# Substitutions in an antibody Fv directed at a bacterial acyl-CoA hydrolase

Target, a bacterial acyl-CoA hydrolase: MVYPVFPGETNHYGTLFGGTAMAWMDQAAFVAASRHARRKVVTVHADAVDFRHPVPQGSIVELVARVVEVGRTSLRVEVEMWVEPLEAEREPYLAARGGFVLVALDEMGQPAPVPPLEG

Starting Fv, with heavy (HC) and light (LC) chains each numbered sequentially: VH: QVQLVQSGAEVKKPGSSVKVSCKASGGTFSVFITSWVRQAPGQGLEYLGEVWANIQLSNYNKKFKGRVTITADKSTSTAYMELSSLRSEDTAVYYCARHSDVPIPGFEVFDYWGQGTMVTVSS VL: DVVMTQSPLSLPVTLGQPASISCRSSQSLLGSNGNNPLNWFQQRPGQSPRRLIYKASNLDSGVPDRFSGSGSGTDFTLKISRVEAEDVGVYYCMQDLDLLLTFGQGTKLEIK

Predicted complex (target, then binder):
């Protein structure tokens, strides 16, 4: 998933709000989990996010989400937030990393089995 | 550190109901599954069902579906198991256990058990 | 339902000797990522169960390394390299492949 960082998404220092970053990372996790499970999913846990670098206004952010583990009805998704600076840097850098746990649901809203991971 | 403390022993008549509580202290109650397992005297372990506290969803062993209700109260960090239409074969020690379905960073894969609650069903 | 069958059901062992407990499932437990959702529990007399092994071979935190687990698919083994007096109790295997958790019958380990 790819987002531009607009002024409304930054604090008064001109960097992306941590809460907005979390919301984008959760959305990326939701998409990855939904695609794997092919079922409705809900987020039940989010890690404390490792914010490694500030994300300046005007940056392009790419969220890379991967399902890294599955349980009976749960999926663990790791999300990386990569920044593509427009001005100073030519190479993307990892700005944040966090993990999410989502539960798959059946049509009755009950926890449902998830498919195994393909190694 | 997570501790699970269950309610005290109960003596019940056939046809009645029992509700056993399991209070968690420490840790993150809402991110774990609370499961209920019973053990009849001199017998093995039998799974009844489980609850995800943070989404208030329960799953039951179909053998007990219709007689068992498993719930959680996040404000008190307490899970409950209610078994209705009690029979003498329901006499057992009832355990709650806490676990996660997938790893959670900062918490190693942990398995915590309550001390057990003896439920005796006799006339 | 996945039926878990343990053998032996009674295991008298001399202190300091090895012990081995077998668990067989009625269907393959080989799941996602090649993992086997097979757990081993110890229940000492008068105590709650305690997990020893998860995913067939991973030692739980604080469990002595004289315990080990092996196996895949339908056949699993718990081994104790040197039995100590504190190892007396009943041992259960348990599968958590899907929504219904099932236990083996238990193996009572005793010191002879």

All structures and binding effects described here are computed predictions, and none has been measured.

## Step 1: HC V102->L

With HC V102->L, predicted binding drops relative to the starting Fv, the first reference. The valine, in CDR-H3, nestles among target E69, V70, S74, R76 and V101. Leucine cannot be placed reliably, and its extra carbon may be more than this niche accepts. Valine stays.

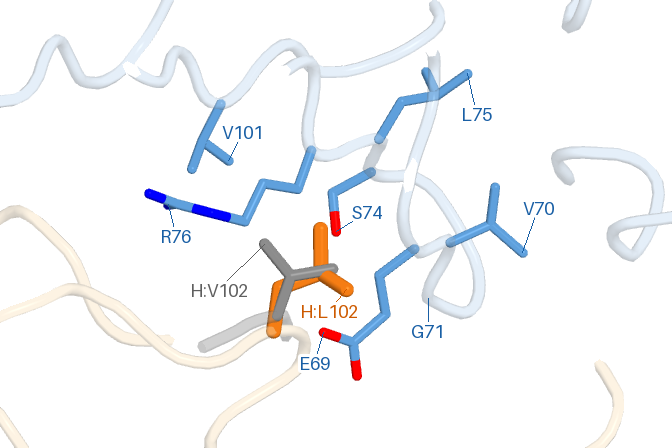
HC V102->L among target E69, V70, S74, R76 and V101, with the old side chain gray, the new one orange and the target blue. In every panel, a dashed line is a polar contact in that particular model; the description keeps to bonds found in a majority of the models.

## Step 2: HC N54->S

Calculations indicate that HC N54->S is neutral toward complex formation. In CDR-H2, asparagine lies against target V44 and hydrogen-bonds to its backbone. The shorter serine only grazes that residue, while HC N59 gains contact with target P111. The hydrogen bond seems either modest in value or compensated. The reference is unchanged.

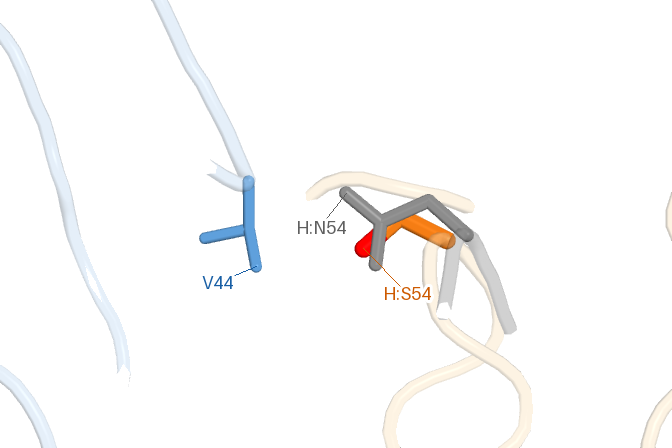
HC N54->S beside target V44.

## Step 3: HC W52->S + LC L97->Q

Carrying HC W52->S + LC L97->Q, the modelled complex appears far less stable than the reference. The CDR-H2 tryptophan covers target V44 and V103, whereas the CDR-L3 leucine merely brushes target R72. The variant's geometry is uncertain. Removing a broad ring from a hydrophobic patch is a plausible cause, though it is not tested alone. Neither substitution is kept.

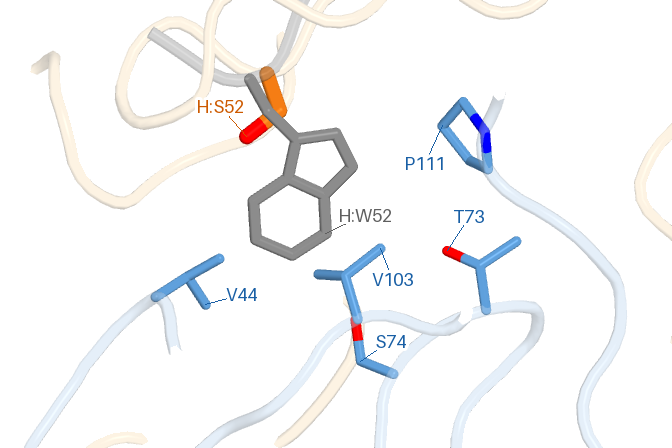
HC W52->S near target V44, S74 and V103.

## Step 4: HC P105->E + LC L99->F

Given HC P105->E + LC L99->F, predicted binding stays level. The CDR-H3 proline rests on target D47 and R76; glutamate retains only D47, bringing like charges together. In CDR-L3, leucine meets target T73 and P113, but phenylalanine just skims R72. HC L57 gains contact with target G109. The original contacts appear dispensable, but the reference stands.

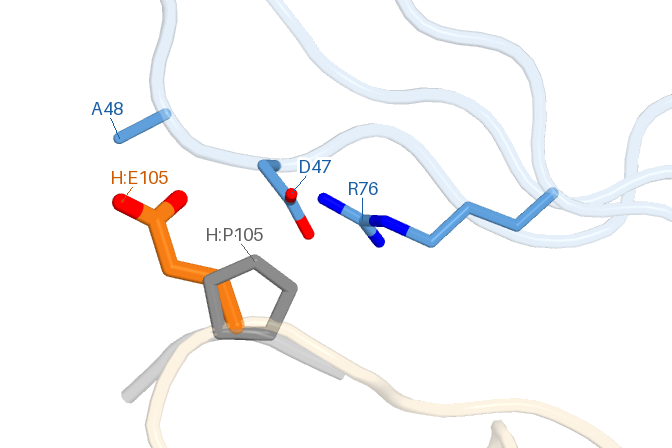
HC P105->E near target D47 and R76.

## Step 5: HC D101->N + LC D96->W

By calculation, HC D101->N + LC D96->W strongly disfavors complex formation. HC D101, in CDR-H3, forms a salt bridge with target R72 and hydrogen bonds to the backbone of R72, T73 and S74 and to the S74 hydroxyl. LC D96, in CDR-L3, lightly touches the same arginine.

No dependable structure emerges for the variant. Asparagine loses the charge and exchanges an acceptor oxygen for a donor group, which probably suits this loop poorly, although the bulky tryptophan may share responsibility. Both aspartates remain.

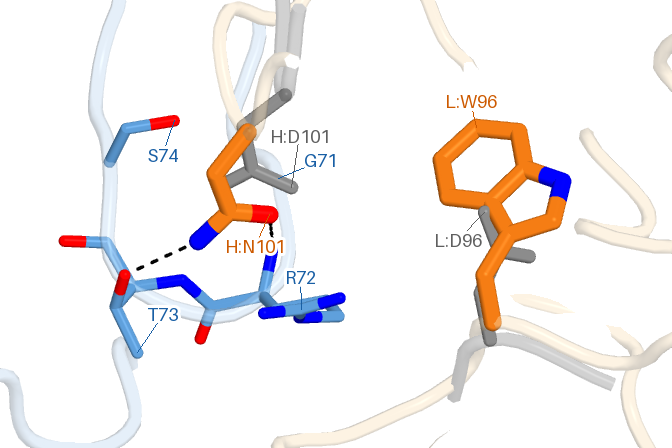
HC D101->N + LC D96->W around target G71, R72, T73 and S74.

## Step 6: LC N33->F + LC L101->M

With LC N33->F + LC L101->M, the predicted complex looks less stable than the reference. The CDR-L1 asparagine contacts target L117, and the CDR-L3 leucine leans on target R72. Phenylalanine might seem a good partner for a leucine, but neither new side chain has a clear position, so the contacts leave the decline unexplained. The pair is dropped.

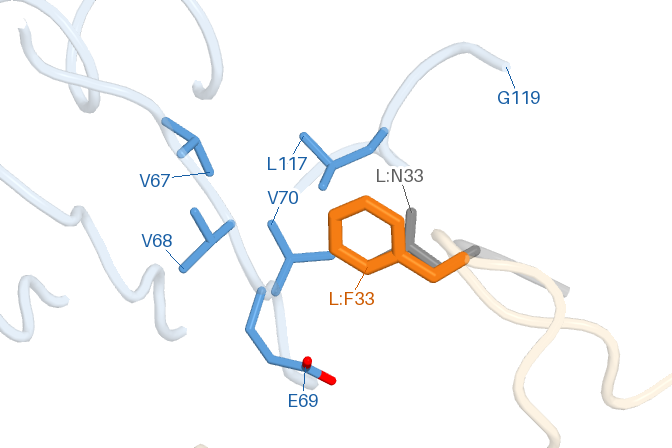
LC N33->F near target E69, V70 and L117.

## Step 7: HC I104->E + LC N33->W

Predicted binding falls sharply with HC I104->E + LC N33->W. The CDR-H3 isoleucine lies against target H45, and the asparagine against target L117; their replacements cannot be located with confidence. A charge in place of nonpolar packing could be costly, as could a large ring in CDR-L1. Neither is carried forward.

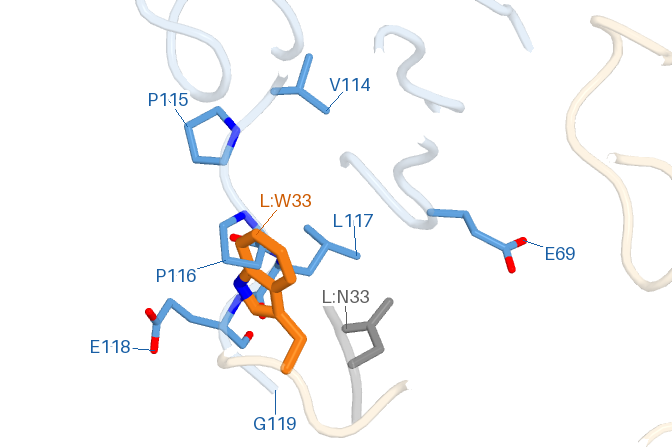
LC N33->W, laid onto the reference pose, near target E69, P116 and L117.

## Step 8: HC V102->F + HC I104->T

Calculations suggest that HC V102->F + HC I104->T disfavors the complex. Phenylalanine enlarges the residue beside target V70 and S74, while threonine offers target H45 less nonpolar surface. The resulting arrangement is unresolved. Crowding at HC 102 would agree with step 1, but threonine may also contribute. The reference holds.

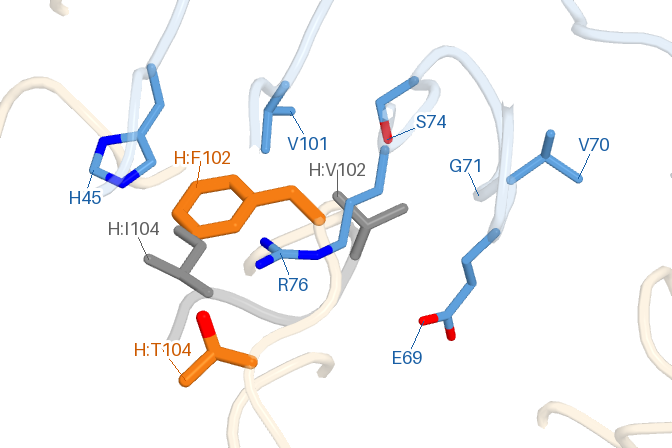
HC V102->F + HC I104->T with target H45, V70, S74 and R76.

## Step 9: HC E50->Y + HC P105->Y

Bearing HC E50->Y + HC P105->Y, the computed complex appears much less stable than the reference. The CDR-H2 glutamate forms a salt bridge with target R72, which neutral tyrosine cannot reproduce. The other tyrosine replaces a compact proline beside target D47 and R76. Neither ring is reliably placed, so lost charge and added bulk are both possible causes. Both substitutions are discarded.

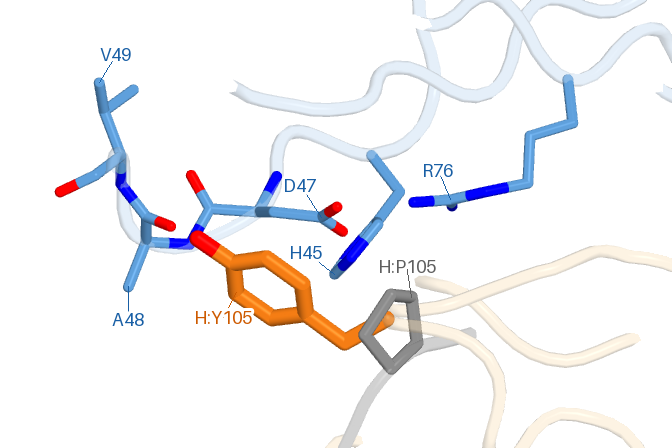
HC P105->Y, laid onto the reference pose, near target H45, D47 and R76.

## Step 10: LC G31->K

Given LC G31->K, predicted binding rises. This CDR-L1 glycine has no persistent target contact, whereas lysine reaches target P116. Elsewhere, HC N59 meets target P111, and the LC L99 backbone hydrogen-bonds to target R72. The benefit may come from the longer side chain or from these wider adjustments. This variant becomes the reference.

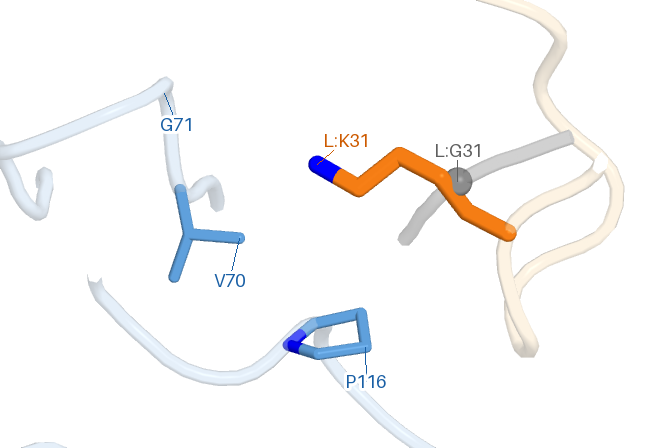
LC G31->K near target V70, G71 and P116.

## Step 11: HC H99->D + HC P105->D

Calculations indicate that HC H99->D + HC P105->D favors complex formation. In CDR-H3, histidine scarcely reaches target R72, but HC D99 forms a salt bridge with it. HC D105 gives up the proline's contacts with target D47 and R76.

Among other shifts, HC D101 gains a hydrogen bond to target T73, LC K55 loses its salt bridge with target E69, and the light-chain contacts gained in step 10 disappear. The added pairing with arginine is a plausible explanation, although neither substitution is isolated. Both enter the reference.

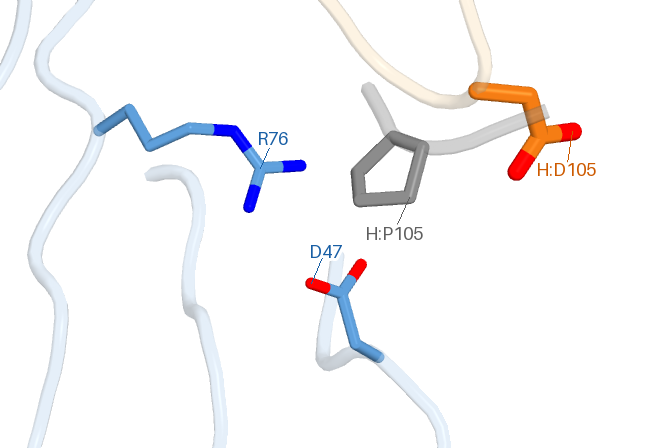
HC P105->D near target D47 and R76.

## Step 12: HC I55->V

Carrying HC I55->V, the modelled complex appears about as stable as the reference. The CDR-H2 isoleucine spans target V42, V44 and V103. Valine reaches only V44, while HC L57 picks up target L105. This hydrophobic patch apparently tolerates a slightly smaller partner. Isoleucine is retained.

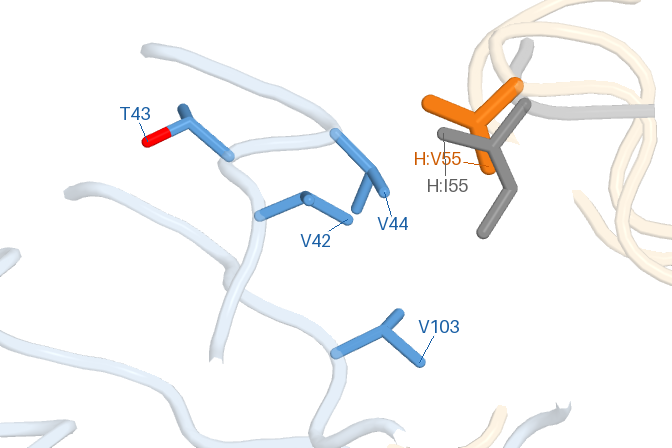
HC I55->V facing target V42, V44 and V103.

## Step 13: HC V102->T

Predicted binding holds steady with HC V102->T. Threonine keeps valine's contacts with target E69 and V70, loses those with R76 and V101, and hydrogen-bonds to S74. A hydrogen bond from HC D101 to target T73 also goes. Since threonine has nearly the shape of valine, size seems to matter more here than strict hydrophobicity. The reference keeps valine.

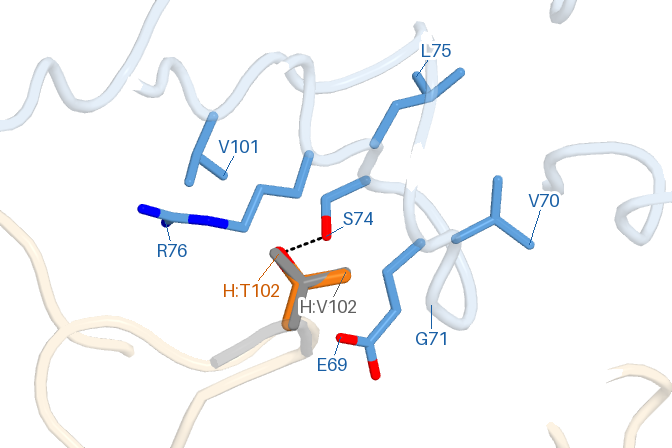
HC V102->T among target E69, V70 and S74.

## Step 14: HC F32->Y + HC P103->R

In the calculations, HC F32->Y + HC P103->R promotes complex formation. Neither aromatic residue in CDR-H1 steadily contacts the target. In CDR-H3, proline touches target E69 and makes a backbone hydrogen bond to R76. Arginine keeps that bond, adds a backbone hydrogen bond to target E69 and forms a salt bridge with E78.

Unlike proline, arginine has a backbone NH to donate. Its gains may outweigh its closeness to the positive target R76 and the loss of links from HC D101 to target T73 and from LC K31 to target E69. An indirect effect of tyrosine remains possible. Both substitutions join the reference.

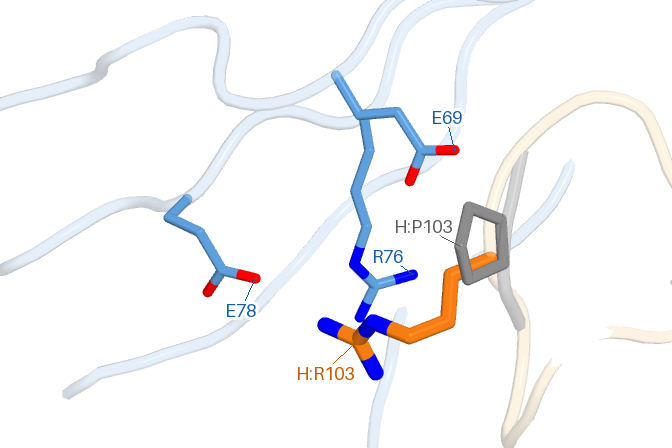
HC P103->R beside target E69, R76 and E78.

## Step 15: HC L57->F + LC D98->S

With HC L57->F + LC D98->S, the predicted complex looks far less stable than the reference. The CDR-H2 leucine rests on target P111, and the CDR-L3 aspartate sits at the fringe of target R72. The new contacts are uncertain: the ring may fit poorly, or the negative charge may matter despite its slight contact. The pair is set aside.

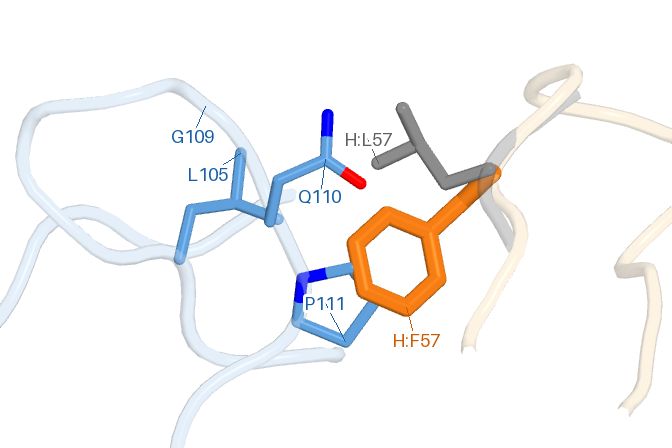
HC L57->F, laid onto the reference pose, near target L105, G109 and P111.

## Step 16: HC L57->N + LC D98->E

Given HC L57->N + LC D98->E, predicted binding declines. Asparagine still meets target P111 and adds a hydrogen bond to the G109 backbone. Glutamate, like aspartate, only grazes target R72, and HC V102 loses contact with target S74. The new hydrogen bond may not repay the cost of taking an amide out of water, though either substitution could be responsible. Neither is adopted.

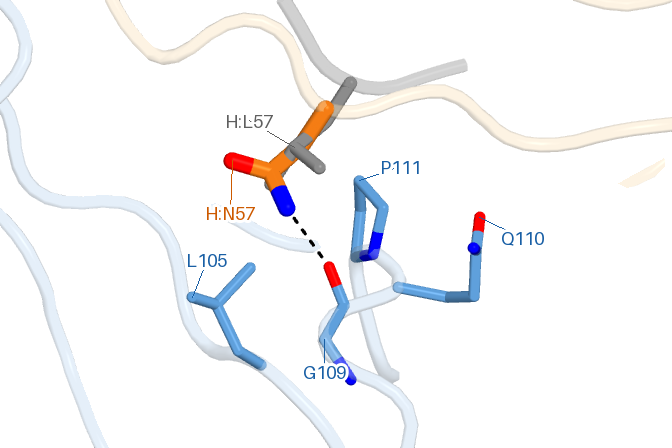
HC L57->N beside target G109 and P111.

## Step 17: HC I55->W

Calculations indicate that HC I55->W heavily disfavors complex formation. Isoleucine fits against target V42, V44 and V103, whereas tryptophan has no well-defined placement. Because valine is tolerated here, excess bulk is the likely cause. The reference is unchanged.

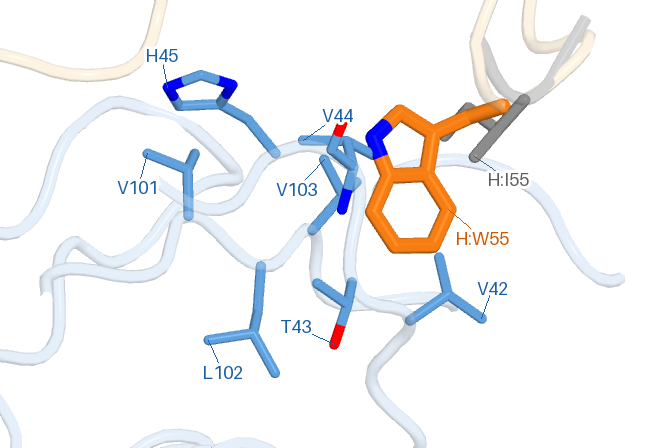
HC I55->W, laid onto the reference pose, near target V42, V44 and V103.

## The resulting design

The best design combines LC G31->K + HC F32->Y + HC H99->D + HC P103->R + HC P105->D. Its predicted binding is far better than that of the starting Fv, with moderate confidence in the modelled interface.

Final Fv: VH: QVQLVQSGAEVKKPGSSVKVSCKASGGTFSVYITSWVRQAPGQGLEYLGEVWANIQLSNYNKKFKGRVTITADKSTSTAYMELSSLRSEDTAVYYCARDSDVRIDGFEVFDYWGQGTMVTVSS VL: DVVMTQSPLSLPVTLGQPASISCRSSQSLLKSNGNNPLNWFQQRPGQSPRRLIYKASNLDSGVPDRFSGSGSGTDFTLKISRVEAEDVGVYYCMQDLDLLLTFGQGTKLEIK

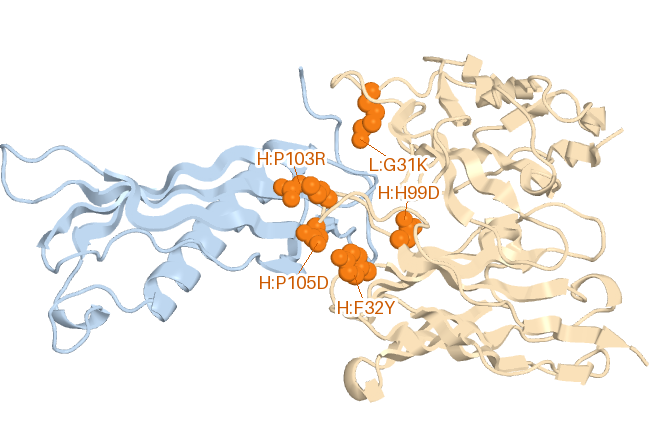
The whole final complex, with the target pale blue, the binder pale orange and side chains that differ from the start as orange spheres.

## What this target wants from a binder

The predictions favor carboxylates around target R72, supplied in the final model by HC E50, HC D99, HC D101 and LC D96. HC D101 also grips the backbone of that target loop. Nearby, the target's V42, V44 and V103 suit nonpolar cover from tryptophan at HC 52 and isoleucine or valine at HC 55, with HC L57 on target P111.

HC 102 is best kept small and beta-branched. The favored design also has arginine at HC 103, reaching target E78, and lysine at LC 31, which ends up hydrogen-bonded to the backbone of target V70. HC 54 accepts serine, and HC 105 accepts acidic residues in the pairs tried.

The predictions argue most directly against extra bulk at HC 55 and HC 102. Paired substitutions also caution against removing acids near target R72, shrinking HC W52, replacing HC L57, making HC I104 polar or placing large aromatic rings at LC 33.